# Fitting a minibinder to a cold-shock domain

A tryptophan lay on a strand in the target's binding site, with other aromatic rings nearby and charged loops around them. The target was a cold-shock domain (CSD) protein from Gemmatimonadota, and its partner was a 92-residue minibinder.

Target sequence: MSQSKRPDDLAREAAGEPPQPIGTVATRIGTVKYWREEKGYGAIASDATAPWDIWCHFMHIAEMPGFRSLEPGQRVDVEYIRMDQESFRFIATRVRRLDAA

Starting binder: SKKEEKFFFSLNFSGEESEYFFKVANELFEEVKKEGIKFKNYKELFDFLDELFEKFLEKLKKEHGIEIEDKKKRLQAKRAFQEFFFELLQKN

Co-folded model of the target and the binder:
Amino acid sequence: MSQSKRPDDLAREAAGEPPQPIGTVATRIGTVKYWREEKGYGAIASDATAPWDIWCHFMHIAEMPGFRSLEPGQRVDVEYIRMDQESFRFIATRVRRLDAA
Amino acid sequence: SKKEEKFFFSLNFSGEESEYFFKVANELFEEVKKEGIKFKNYKELFDFLDELFEKFLEKLKKEHGIEIEDKKKRLQAKRAFQEFFFELLQKN
């Protein structure tokens, strides 16, 4: 049995908006798209939020001893909320690396 | 305090240097708090903290003659400063 999208989610997608209401929490698998080391933040891509990336700051990286940083291509488990920020529509609240570095 | 001193401990700074770090960081926090600065989003806040770290370095040099010349050590210090500052904002 397939899961259908809710009507309001479909309307948002047709209008070019993300499928989640603002403030909604979700958890998904993502891949680090880029990381700005000097700034300590970057973007995570996920099929669940495409085409909108998830913004992530170093303080939201969990289960990483020492200096917290990500690398492009790294797979992550990401918890995020629907929140607008410039071109971003999702902000990470917790990111855990899935691969050994 | 001992907690504040330990916050910068992993940066290979002396206890006295760490004391100055906390003093200057708290001075900057009081300035930010006094100005009532508000941030539209997380990126704006963290970009501000990045810029504030430059003021932190300037005050350390000017007031205490302390410079962090190593690029890697400076980045580590910035992360510690940003974490410290963010924690202060959350508790106040």
């Amino acid at each position: 049995m397939s899961q259908s999208k809710r009507p309001d989610d479909l309307a948002r997608e047709a209008a070019g908006e993300p499928p989640q209401p603002i403030g909604t929490v979700a958890t998904r698998i993502g891949t680090v798209k880029y990381w700005r080391e000097e700034k300590g933040y970057g973007a995570i891509a996920s099929d669940a939020t495409a085409p909108w990336d998830i913004w992530c700051h170093f303080m939201h990286i969990a289960e990483m001893p020492g200096f917290r940083s990500l690398e492009p291509g790294q797979r992550v488990d990401v918890e995020y909320i629907r929140m607008d920020q410039e071109s971003f529509r999702f902000i990470a609240t917790r990111v855990r690396r899935l691969d050994a570095a | 305090s001992k907690k504040e001193e330990k916050f910068f401990f992993s940066l290979n700074f002396s206890g006295e240097e760490s004391e100055y770090f906390f003093k200057v960081a708290n001075e900057l926090f009081e300035e930010v708090k006094k100005e009532g600065i508000k941030f539209k989003n997380y990126k704006e806040l963290f970009d501000f903290l990045d810029e504030l770290f430059e003021k932190f370095l300037e005050k350390l040099k000017k007031e205490h003659g302390i410079e962090i010349e190593d690029k890697k050590k400076r980045l580590q210090a910035k992360r510690a400063f940003q974490e410290f500052f963010f924690e202060l904002l959350q508790k106040n």

All the structures and binding effects here came from computation, not experiment. Each variant was built on the running best, initially the starting binder, which met the target mainly through helices 3 and 4. Substitutions always refer to the binder.

## 1. K43T, F46Q, R79W

On helix 3, K43 formed a salt bridge with target E86, and F46 lay against target W55 and H57. On helix 4, R79 touched target F58 and F67. This variant was predicted to leave the binder far less able to bind. No reliable pose emerged, so lost charge pairing and aromatic packing were only plausible causes.

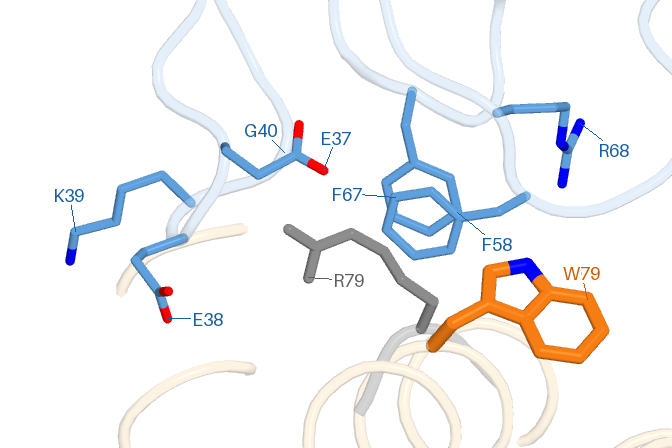
R79W, overlaid on the earlier pose near target E37, F58 and F67, with the old side chain gray, the new one orange and target residues blue. Each close-up shows one of several predicted models, with close polar atoms joined by dashes; some don't hold up in repeat predictions, and the text doesn't count them.

## 2. K43Y, D50N

K43 and D50, both on helix 3, paired with target E86 and K39, respectively. The modelled complex bound much less tightly than the running best. Y43 rested against target Y41, W55, Q85 and E86, while N50 hydrogen-bonded to the target's K39 backbone. Apparently these neutral contacts could not replace one or both salt bridges.

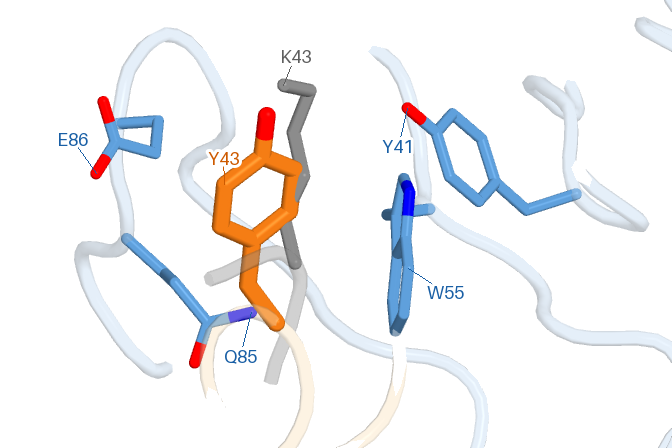
K43Y among target Y41, W55, Q85 and E86.

## 3. S10N, L11Y, K78G

S10 and L11, on helix 1, had no lasting target contact, whereas K78, on helix 4, hydrogen-bonded to the target's E38 backbone. In the model, these substitutions seemed unfavorable to binding. The pose shifted, N10 grazed target G66, Y11 met target F67, and G78 lost the hydrogen bond. Glycine may also have loosened its helix.

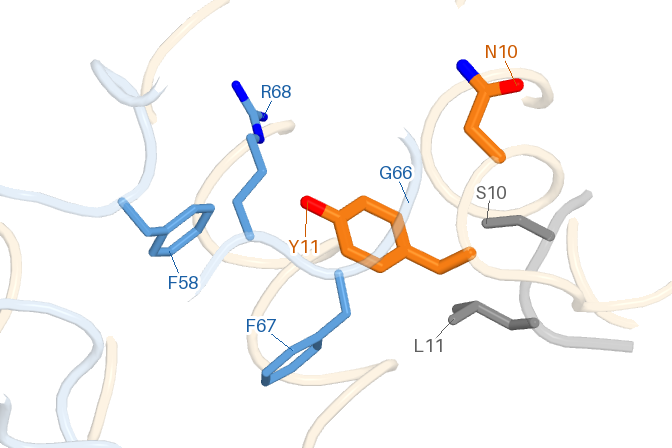
L11Y and S10N near target G66 and F67, with the old binder overlaid on the new pose.

## 4. F46R, D47E, D50N

Back on helix 3, F46 touched target W55 and H57, and both aspartates paired with target K39. Set against the running best, this variant was a far weaker predicted binder. Its placement was uncertain, but putting a charge where a ring had packed may have been costly.

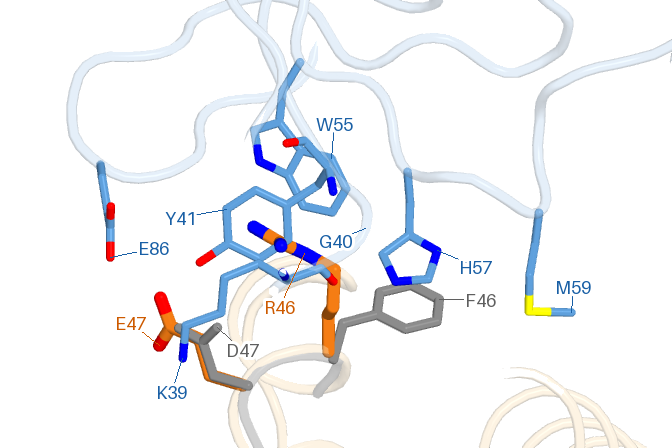
F46R and D47E, overlaid on the earlier pose near target K39, W55 and H57.

## 5. K43E, K78A

These lysines held separate target loops, K43 at E86 and K78 at the E38 backbone. In silico, affinity declined sharply relative to the running best. There was no trustworthy structure to inspect, though E43 might have repelled target E86.

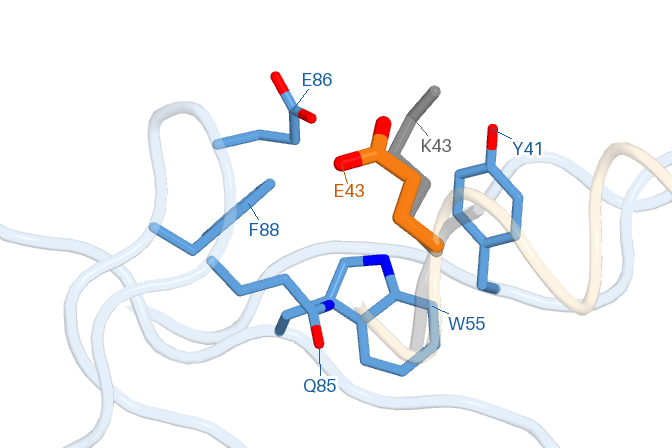
K43E near target Q85 and E86.

## 6. F46M, D50E, L75D

F46 met target W55 and H57, D50 paired with target K39, and helix 4's L75 leaned on target E37 and F67. Checked in silico, this looked like a large downgrade. The binder found no convincing position; perhaps aspartate fitted poorly between an acid and a hydrophobic ring.

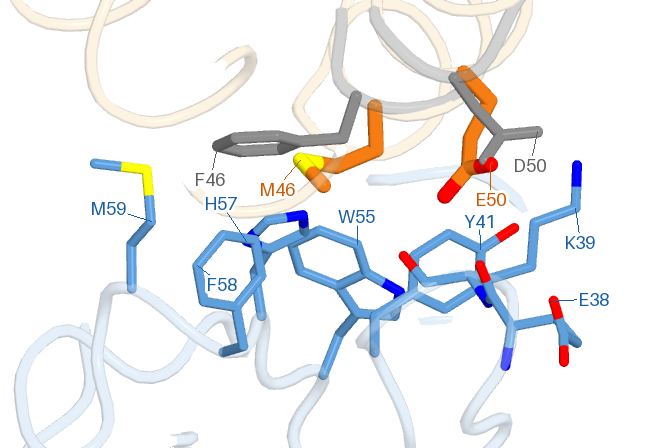
F46M and D50E, overlaid on the earlier pose near target K39, W55 and H57.

## 7. K43H, D47Y

K43 bridged to target E86, while D47 bridged to target K39 and hydrogen-bonded to target Y41. The variant was expected to be much less able to bind. Its contacts could not be assigned, but removing two complementary charges offered a possible explanation.

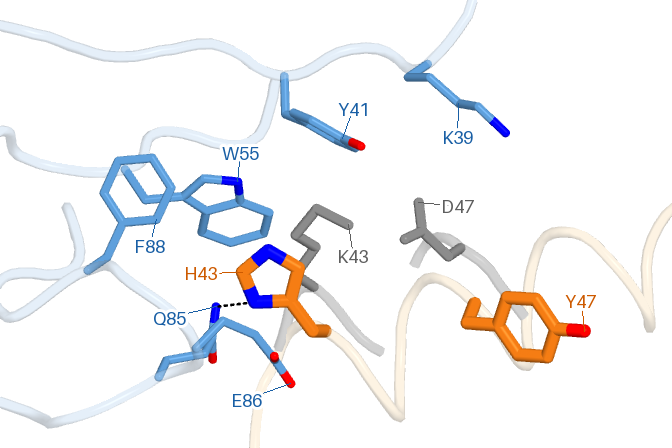
K43H and D47Y near target K39, Y41 and E86.

## 8. N41F, D47E, K71Q

The binder's loop residue N41 touched target Q85, D47 engaged target K39 and Y41, and helix 4's K71 had no steady partner. The computed complex held together far less tightly than the running best. Without a dependable pose, the cause remained unclear.

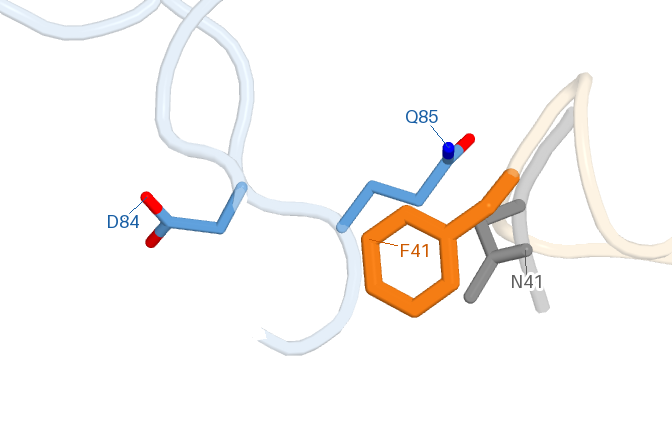
N41F, overlaid on the earlier pose beside target D84 and Q85.

## 9. Y42E, R79Q, Q90N

Y42, on helix 3, nestled against target W55, M83 and I91. R79 hydrogen-bonded to the target's E37 backbone, and Q90, farther along helix 4, made no stable contact. In the model, the combination seemed favorable to binding, and it became the running best.

The pose shifted. E42 hydrogen-bonded to target H60, and Q79 to the target's R68 backbone, while still lying against target F58 and F67. Binder K71 gained a salt bridge with target E38, and binder F46 left target W55. The new polar contacts may have helped, but no single substitution could be credited.

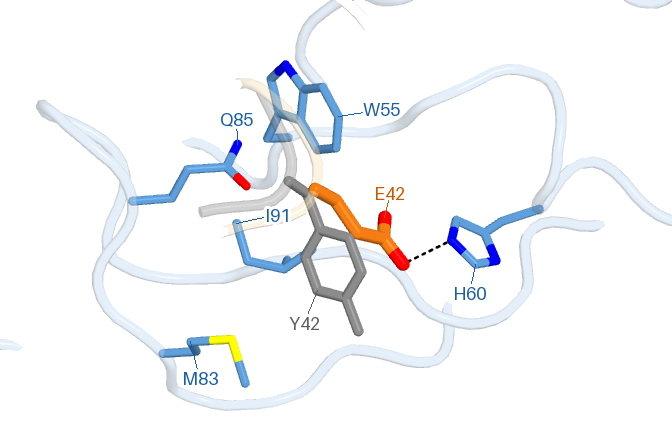
Y42E among target W55, H60, M83 and I91.

## 10. L75Q, Q79D, E83Q

Along helix 4, L75 and Q79 both touched target F67, and E83 paired with target R68. Against the new running best, this variant was predicted to be a much weaker binder. Its pose was unresolved; losing a hydrophobic side chain and a salt bridge may have contributed.

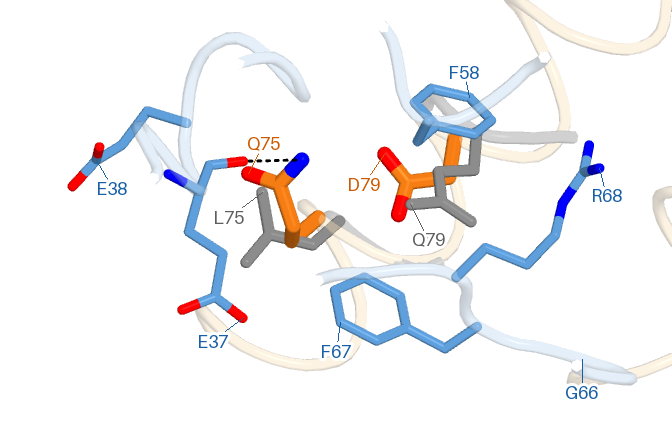
Q79D and L75Q near target F58, F67 and R68.

## 11. F46H, K71V, Q79R

F46 now lay against target H57 and M59, K71 paired with target E38, and Q79 held the target's R68 backbone. Computed affinity declined relative to the running best. H46 hydrogen-bonded to target H57 but left M59, V71 lost the salt bridge, and R79 returned to the target's E37 backbone. Undoing the recently gained contacts probably played a part.

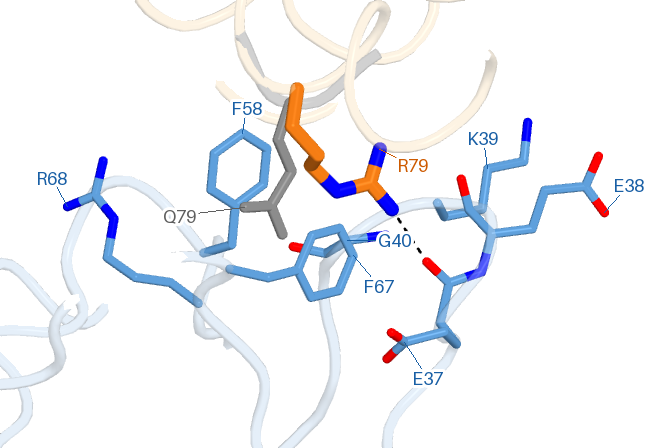
Q79R near target E37, F58, F67 and R68.

## 12. K43H, K78L, F86L

K43 paired with target E86, K78 bonded to the target's E38 backbone, and helix 4's F86 rested on target M59. On computational inspection, this looked like a downgrade. H43 and L86 preserved the packing, but the salt bridge vanished and L78 merely brushed target E38. Those polar losses may have outweighed a new hydrogen bond from binder Q82 to target H57.

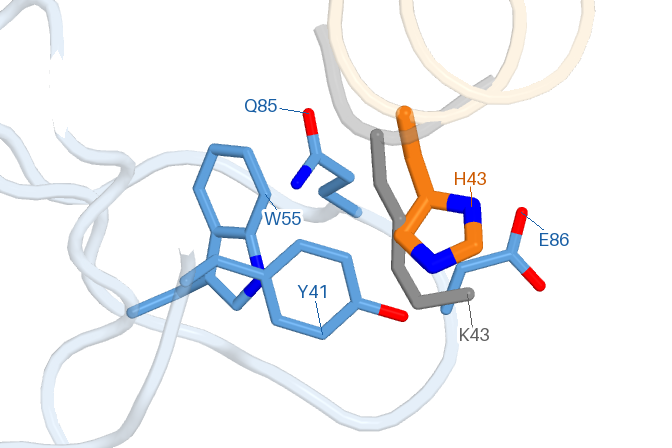
K43H among target Y41, W55, Q85 and E86.

## 13. Q76L, Q79E, E83R

On helix 4, Q76 grazed target F67, while Q79 and E83 engaged the backbone and charge of target R68, respectively. These substitutions were predicted to leave the binder far less able to bind. L76 settled against target F67 and E79 kept the backbone bond, but R83 put a positive charge beside target R68. Turning attraction into repulsion was the likeliest cause.

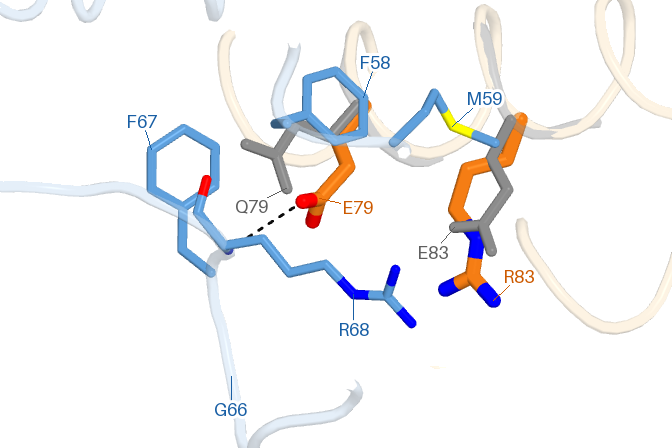
Q79E and E83R near target F58, M59 and R68.

## 14. Q79W, Q82A, E83N

Q79 and Q82, a helical turn apart, both touched target F58, and E83 bridged to target R68. The modelled complex bound much less tightly than the running best. No clear arrangement emerged, though tryptophan's bulk or the missing negative charge could have been responsible.

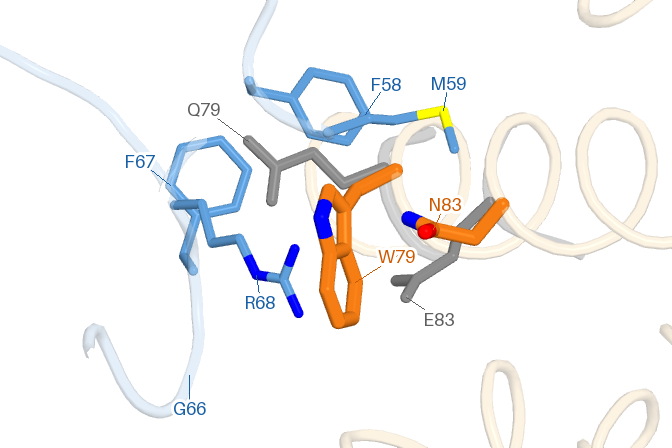
Q79W and E83N near target F58, F67 and R68.

## 15. E42K, K43I, F46D

E42 hydrogen-bonded to target H60, K43 held target Q85 and E86, and F46 covered target H57 and M59. By prediction, this set seemed strongly unfavorable to binding. K42 lost target H60, I43 lost both the salt bridge and the backbone hydrogen bond, and D46 bonded to target H57 without the ring's packing. Helix 3 had probably surrendered too much at once.

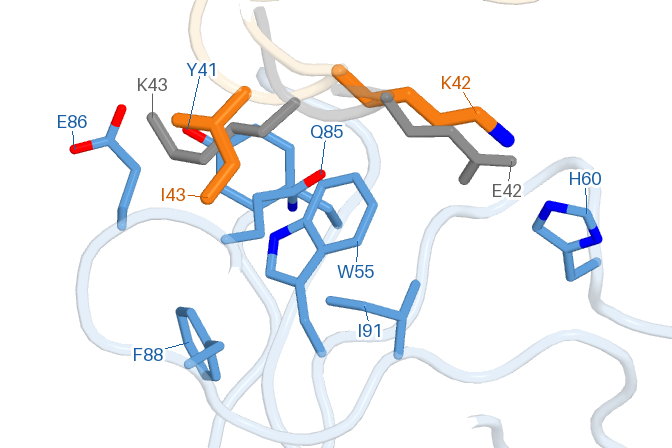
K43I and E42K near target W55, H60, Q85 and E86.

## 16. F46Y, Q82I

F46 touched target H57 and M59, and Q82 touched target F58. Set against the running best, this variant was a stronger predicted binder and took its place. Y46 added target W55 to its contacts and I82 added target M59, although binder E42 lost some packing. Fuller coverage of this largely hydrophobic patch may explain the pair's gain.

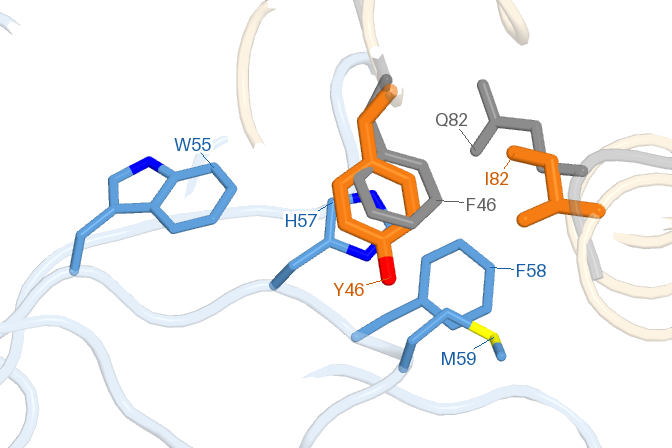
F46Y and Q82I beside target W55, H57, F58 and M59.

## 17. D50N, L75A

By now D50 only skimmed target K39, while L75 lay against target E38 and F67. In silico, affinity was about on par with the running best, which was retained. N50 hydrogen-bonded to the target's K39 backbone, and A75 still touched target F67. Binder D47 gained a hydrogen bond to target Y41 as binder K71 lost its salt bridge, so gains and losses may have cancelled.

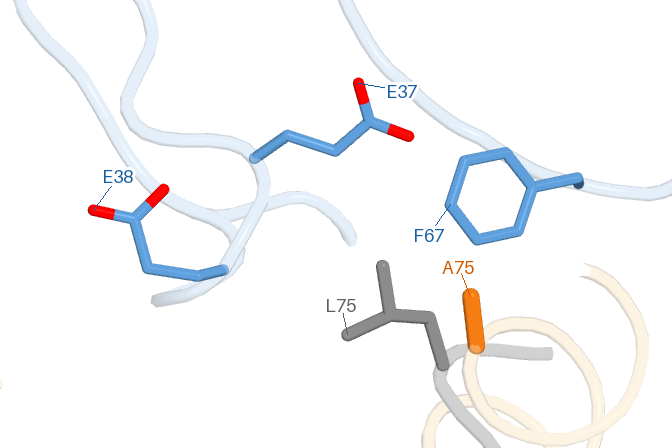
L75A near target E37, E38 and F67.

## What the target wanted

The overall best was variant 16, carrying Y42E, F46Y, R79Q, Q82I and Q90N. Its interface was confidently modelled, and its predicted binding was far better than at the start.

Final binder: SKKEEKFFFSLNFSGEESEYFFKVANELFEEVKKEGIKFKNEKELYDFLDELFEKFLEKLKKEHGIEIEDKKKRLQAKQAFIEFFFELLNKN

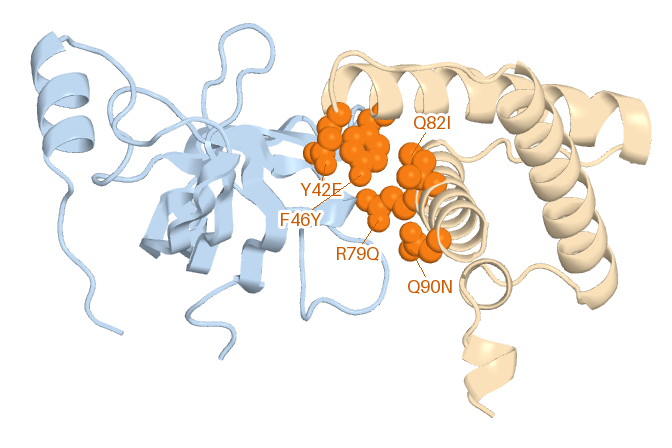
The final complex, with the target pale blue, the binder pale orange and the substituted side chains as orange spheres.

On helix 3, the predictions favored glutamate at 42 for target H60, lysine at 43 for target E86, and tyrosine at 46 across target W55, H57 and M59. On helix 4, they favored lysines at 71 and 78 by target E38, glutamine at 79 and glutamate at 83 for target R68, and hydrophobic side chains at 82 and 86 over the target's F58 and M59 patch. Binder positions 50 and 75 tolerated asparagine and alanine together in the final setting.

Because substitutions always came in groups, these preferences remained inferences. Still, the predictions argued against replacing the binder's K43, putting a charge at 46, or removing the acid at 83. They favored covering the target's aromatic patch while meeting its loops with complementary charges and hydrogen bonds.